# Designing a minibinder against the ribosomal silencing factor RsfS

A tryptophan on a strand of bacterial RsfS offers its broad aromatic ring to a binder, with helices and loops completing the site around it. Our 84-residue minibinder meets this surface mainly through two helices. Every verdict on binding here comes from evaluating predicted structures, so neither the complexes nor the outcomes are measured.

Target sequence: MNLNTELQPQSEERTEALPKPIIDVKDLEQQIAGKKAALICQSADEIKALDITILDVRAQTILTDYFIIATGTSNTHIQSIAGHVLDILRDNGIRARSDGNADSYWVVLDYGDVMLHVQSEETREFYDLERLWAEAKISAWPSAPEEVKEEPVRRGLFSRPARDE

Starting binder: MREPDEDFRPLLRVVFRKLSRLKKSGDLSPEDLEKLGAHAKRIVNHIYERYGGDPDVPDSLYSLFPELAKEFGDDDFRPFFYRL

Modelled complex:
Amino acid sequence: MNLNTELQPQSEERTEALPKPIIDVKDLEQQIAGKKAALICQSADEIKALDITILDVRAQTILTDYFIIATGTSNTHIQSIAGHVLDILRDNGIRARSDGNADSYWVVLDYGDVMLHVQSEETREFYDLERLWAEAKISAWPSAPEEVKEEPVRRGLFSRPARDE
Amino acid sequence: MREPDEDFRPLLRVVFRKLSRLKKSGDLSPEDLEKLGAHAKRIVNHIYERYGGDPDVPDSLYSLFPELAKEFGDDDFRPFFYRL
Repeated sequence: MNLNTELQPQSEERTEALPKPIIDVKDLEQQIAGKKAALICQSADEIKALDITILDVRAQTILTDYFIIATGTSNTHIQSIAGHVLDILRDNGIRARSDGNADSYWVVLDYGDVMLHVQSEETREFYDLERLWAEAKISAWPSAPEEVKEEPVRRGLFSRPARDE
Repeated sequence: MREPDEDFRPLLRVVFRKLSRLKKSGDLSPEDLEKLGAHAKRIVNHIYERYGGDPDVPDSLYSLFPELAKEFGDDDFRPFFYRL
């Protein structure tokens, strides 16, 4: 019986017949945002974006959960990175609001809980968004061979055979 | 490179859009509004630091705010576009 007494209830008002063990809603939201971030990083990496960096800002701001910053070497490259990310995520049902443009060497793709910034090296150094969020946990892509690298589902439309890894 | 010293606009527009959406969602308590103000102030101070010493920076940010408030319909953030 769910004690009304503050034990973490899995009361019936949430959902009976949940097939899974207790799932913290915050933990689930983190998993979803993390997988979205990984898909974005994978997609940018496929177009050879440089210095792909993930900032975990969940403790610092309510604006988003993750910032991702990636570098393109030219305005054409920045456009290609942003376009590919948009295409892959759209094929997965995930839409962005965008701002900036490649001609200004800065494109922003806002996916809600994840925000991607694609900048030239010069623009990235000048605006220094990493310093703005210096207290964030910072990770490089690729860094760990774990979940982030393991879920590259961006090319499901291309039917690339998955390697067992 | 394109006038990055004139154009924090992509960051400010995304931030302003997100803050406007959060405000309109109806979940903003006074505590949440204070947090939003702190986030906006942090961003504005960061911009001033990146343009450090430029006497035109305050005027540029000030003139940008009416444009953003008009576009996104949120005047509550006006005080946070002043560094001091």

All mutations are in the binder, and each candidate is built on the running best and compared with it.

## Helix 1 and the strand around Trp106

P10L makes predicted binding weaker. The binder's Pro10, in helix 1, rests on the target's Gly100, and with leucine the model cannot place the binder reliably. Glycine has no side chain, so a compact proline may suit this close approach to the backbone better than a longer residue.

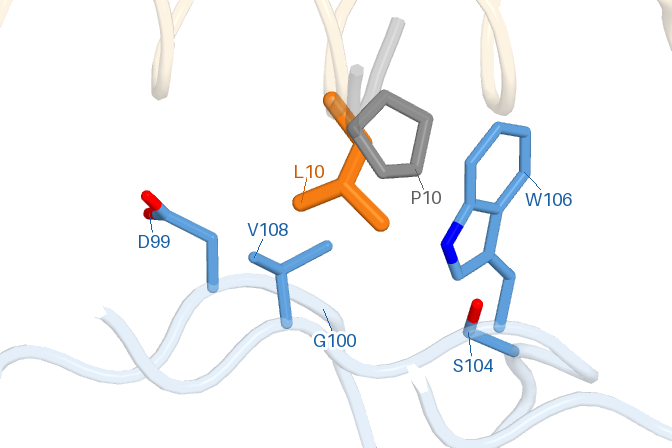
P10L beside target Gly100 and Trp106, with the old side chain gray, the new one orange and target residues blue. Dashes in these pictures mark polar contacts in a single prediction; the text counts only contacts that most of the models share.

P10L/R50K is predicted to destabilize the complex, and its pose is also uncertain. In helix 2, the binder's Arg50 hydrogen-bonds to the backbone of target Glu125 and Phe126 and forms a salt bridge with Asp128. Lysine keeps the charge but offers less versatile hydrogen bonding. Since P10L is unfavorable alone, lysine's share is unclear.

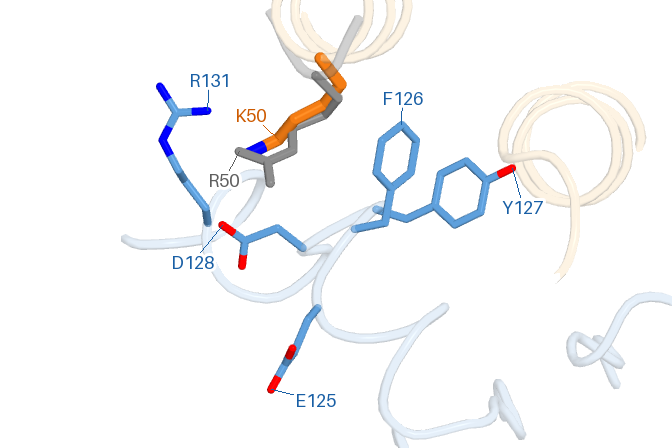
R50K near target Glu125, Phe126 and Asp128, with the variant laid onto the earlier pose.

With P10V/E49K comes a predicted loss and no dependable pose. Valine replaces the proline ring over target Gly100, while lysine reverses the charge of the binder's Glu49, in helix 2, which only grazes target Arg131. Poor fit or new repulsion could each be responsible.

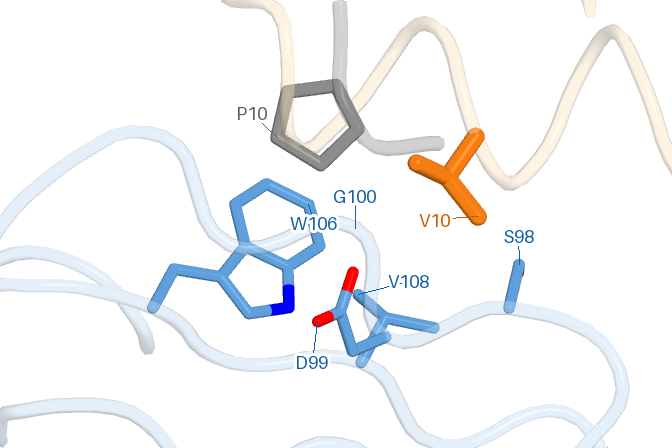
P10V beside target Asp99, Gly100 and Trp106.

L11I gives weaker predicted binding. The binder's Leu11 lies against target Trp106, and the isoleucine version finds no settled placement. Isoleucine is just as large and hydrophobic but branches nearer the backbone, which suggests that shape matters against this ring.

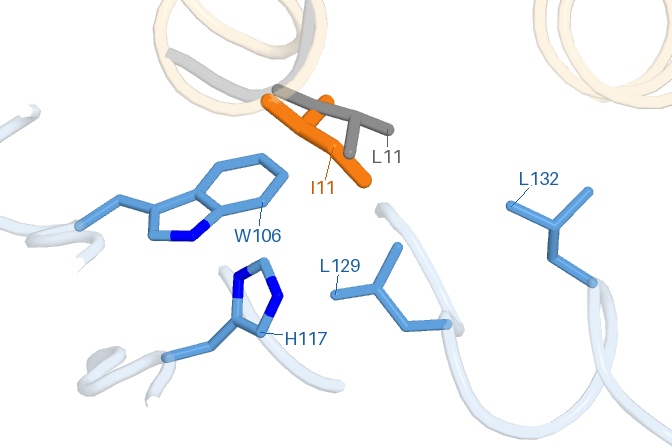
L11I near target Trp106 and His117.

R2K/L11Q is a predicted loss, again without a trustworthy pose. The binder's Arg2, in the opening loop, merely brushes target Tyr105. Glutamine at 11 seems the more disruptive change, since it puts a polar amide where leucine covers Trp106.

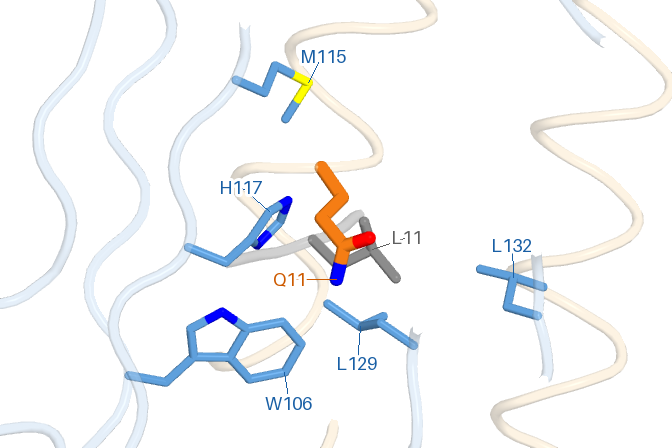
L11Q near target Trp106, Met115 and His117.

R2K alone leaves predicted binding essentially unchanged. The new Lys2 forms a salt bridge with target Glu122. Elsewhere, the binder's Arg17 escapes the like charge of target Arg97, while its Arg50 loses the bridge to Asp128. This neutral result points to L11Q as the problem in the previous pair.

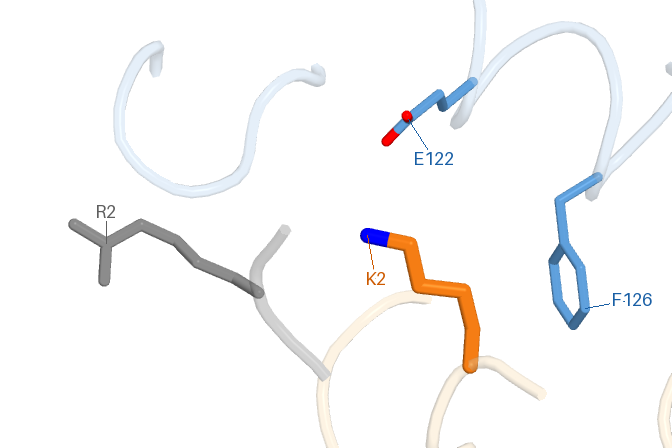
R2K near target Glu122 and Phe126, with the old binder laid onto the new pose.

L11R/Y51E is predicted to destabilize the complex, leaving the pose unresolved. Charged residues replace both Leu11, on target Trp106, and Tyr51, which in helix 2 leans on target Phe126. Either could spoil packing against an aromatic ring. The starting design is still the running best.

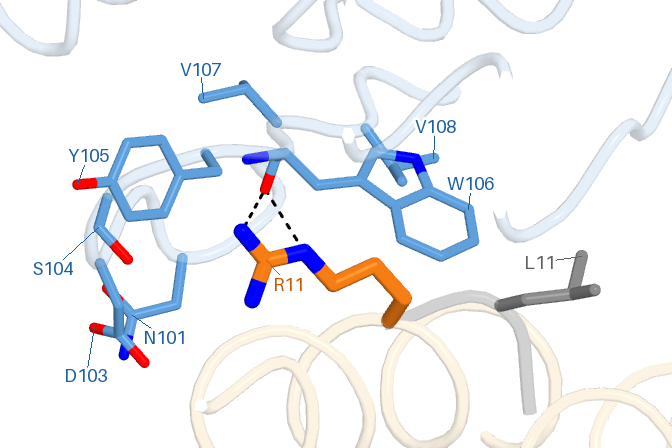
L11R beside target Tyr105, Trp106 and Val108.

## Leu132, Val108 and the Thr61 loop

R42K makes predicted binding stronger and becomes the running best. Lysine in helix 2 rests on target Leu132, just as arginine does. The binder's Arg21 now packs against target Arg97, its Arg17 moves clear of that residue, and its Arg50 loses the Asp128 salt bridge. Those last two shifts also accompany the neutral R2K, so the contacts do not readily explain the gain.

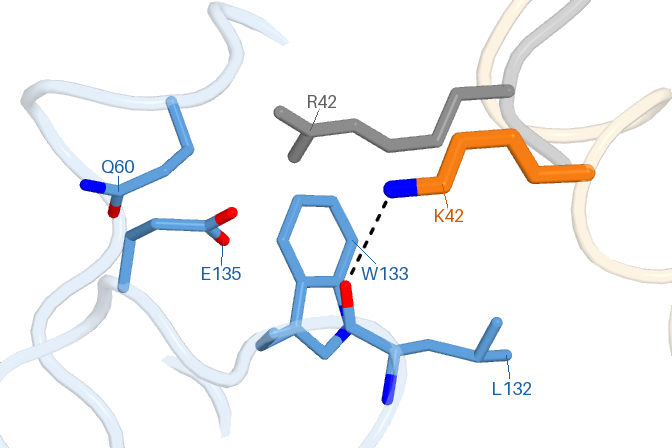
R42K beside target Leu132 and Trp133.

For V14S, predicted binding is weaker and the binder's placement becomes doubtful. Its Val14, in helix 1, meets target Val108 on the sheet. Serine is smaller and polar, and probably leaves that hydrophobic spot poorly covered.

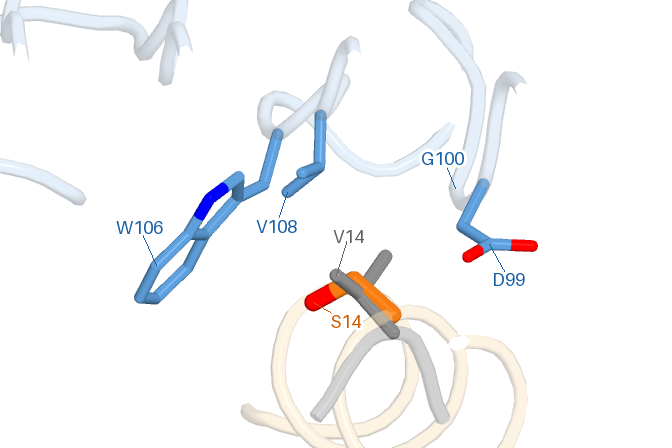
V14S near target Asp99 and Val108, with the variant laid onto the earlier pose.

R13E/H39S brings a large predicted gain, and both mutations join R42K in the running best. Position 13, in helix 1, has no persistent target contact either before or after the change. In helix 2, His39 packs against target Leu63 and Trp133, whereas Ser39 hydrogen-bonds to Thr61, and the binder's Lys35 gains contact with target Ile62. A small polar side chain may let the helix settle against this loop, but neither mutation is tested alone, so the credit belongs to the pair.

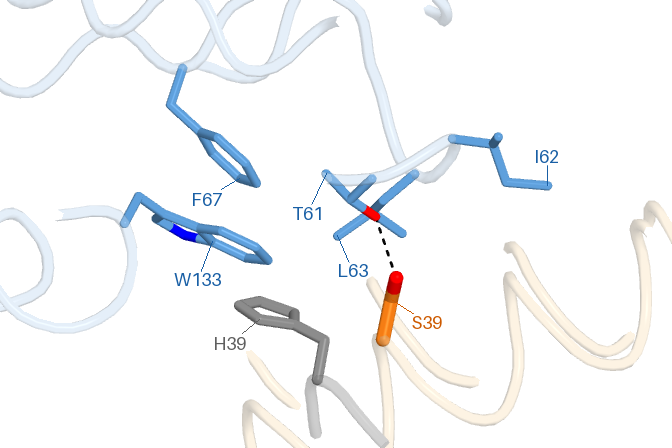
H39S among target Thr61, Ile62, Leu63 and Trp133.

## The Asp128 loop and the aromatic surface

P10L/H46F makes predicted binding much weaker. Leu10 reaches target Val108, giving up proline's contacts with Gly100 and Trp106. In helix 2, His46 hydrogen-bonds to the backbone of target Tyr127 and Asp128 and touches Leu132. Phenylalanine packs more widely, extending to Arg131, but cannot make those bonds.

The binder's Asp7 gains a hydrogen bond to target Tyr127, yet its Val14, Lys18 and Ile43 lose packing with target Asp99, Asp110 and Trp133, respectively. Both helices seem to be disturbed, and either mutation may contribute.

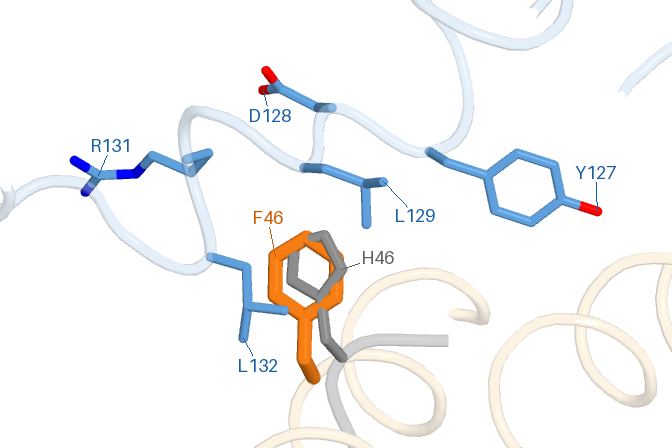
H46F beside target Tyr127, Asp128, Arg131 and Leu132.

L11I/H46F is predicted to destabilize the complex. Ile11 keeps contact with target Trp106 and adds Val108 and His117. Phe46 spreads over target Tyr127, Asp128, Leu129, Arg131 and Leu132, again at the expense of histidine's backbone hydrogen bonds. Broader contact need not mean a better fit.

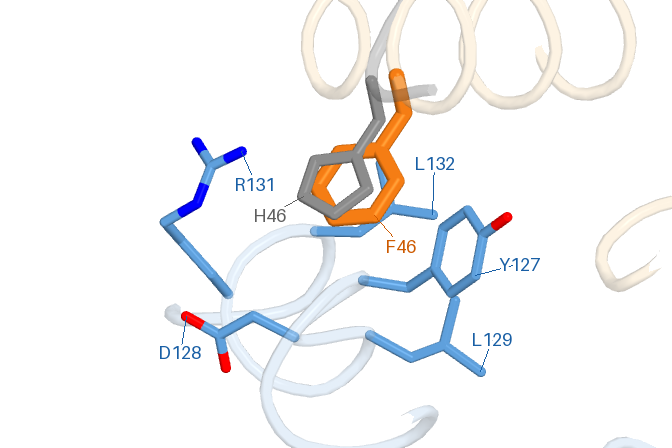
H46F against target Tyr127, Asp128, Leu129, Arg131 and Leu132.

L11I by itself is a predicted loss on this running best too. Isoleucine touches target His117 as well as Trp106, so missing contacts are not the explanation; its branching may suit the helix or the ring less well. Because L11I alone is unfavorable, the preceding pair does not establish the cost of H46F.

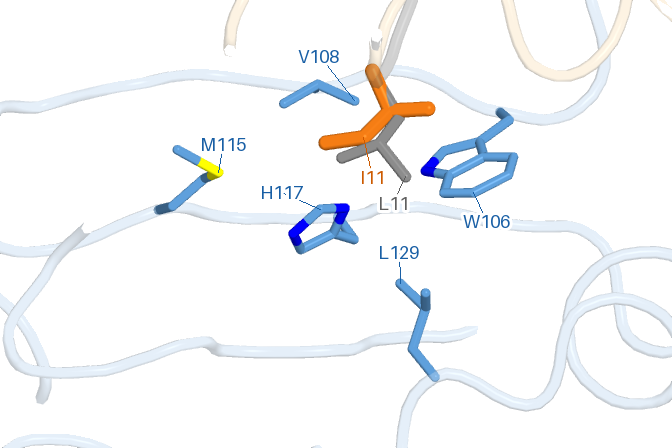
L11I near target Trp106, Val108 and His117.

K42L is predicted to destabilize the complex severely. Leucine still packs against target Leu132, but the binder's Ile43 loses target Trp133, and its distant Arg2 loses a salt bridge with Glu122. A branched, uncharged residue may shift the binder where slender lysine does not, although the local contact offers little explanation.

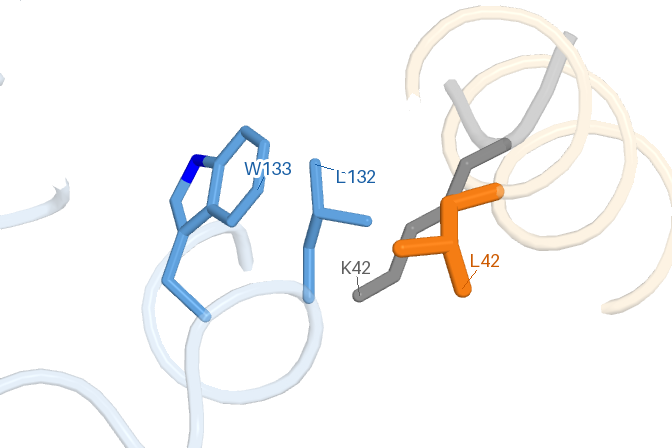
K42L beside target Leu132 and Trp133.

F8V/K35I produces no appreciable change in predicted binding and is not kept. In helix 1, Phe8 touches target Trp106 and Tyr127, while valine retains only Tyr127. Ile35 packs on target Ile62, as lysine does. The binder's Asp7 gains a hydrogen bond to Tyr127, its Asp32 leaves Ile62, and its Arg50 moves away from the like charge of target Arg131. These effects may offset one another.

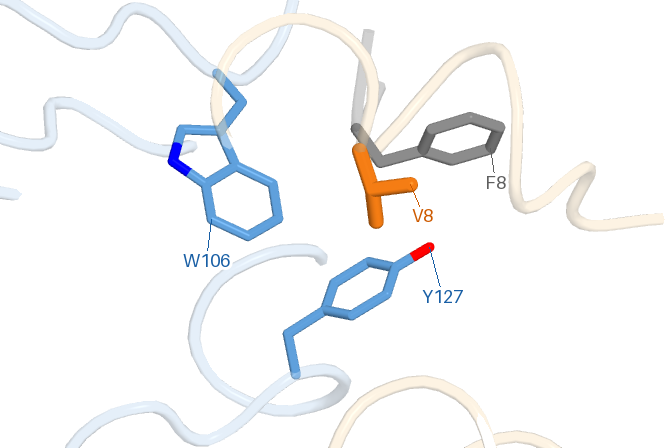
F8V beside target Trp106 and Tyr127.

## The interface as a whole

The best design carries R13E/H39S/R42K. Its predicted binding is much stronger than the starting design's, and its interface is modelled with confidence.

Final binder: MREPDEDFRPLLEVVFRKLSRLKKSGDLSPEDLEKLGASAKKIVNHIYERYGGDPDVPDSLYSLFPELAKEFGDDDFRPFFYRL

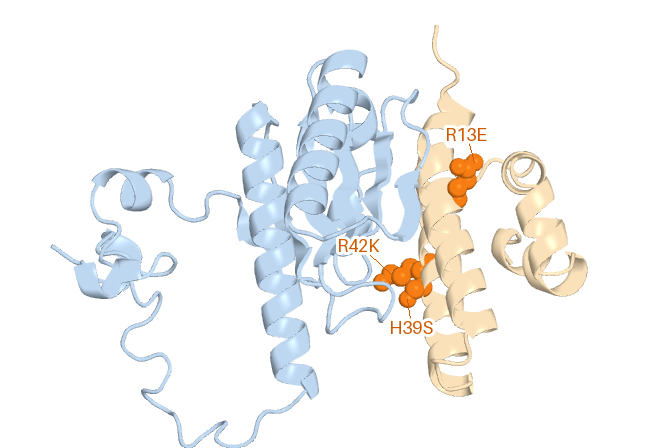
The final complex, with the target pale blue, the binder pale orange and the side chains changed by R13E/H39S/R42K as orange spheres.

Along helix 1, the predictions favor closely fitted nonpolar residues: Pro10 over target Gly100, Leu11 on Trp106 and Val14 on Val108. They disfavor leucine at 10, serine at 14 and even the conservative isoleucine at 11. The binder's Lys18 supplies a salt bridge to target Asp110, though it is never varied.

Along helix 2, they favor lysine at 42 against target Leu132, ahead of arginine and well ahead of leucine. Small, polar Ser39 beside target Thr61 is favored together with Glu13. The binder's His46 and Arg50 hydrogen-bond to the target backbone from Phe126 to Asp128, and its Tyr51 packs on Phe126 and Tyr127. Keeping all three is prudent, although they are only changed in pairs with other positions. Binder positions 2, 8 and 35 appear more tolerant.

Above all, the predictions favor preserving shape and hydrogen bonds over simply adding hydrophobic contact, and they caution against changes that pull the binder's Ile43 off target Trp133, a feature of both large predicted losses.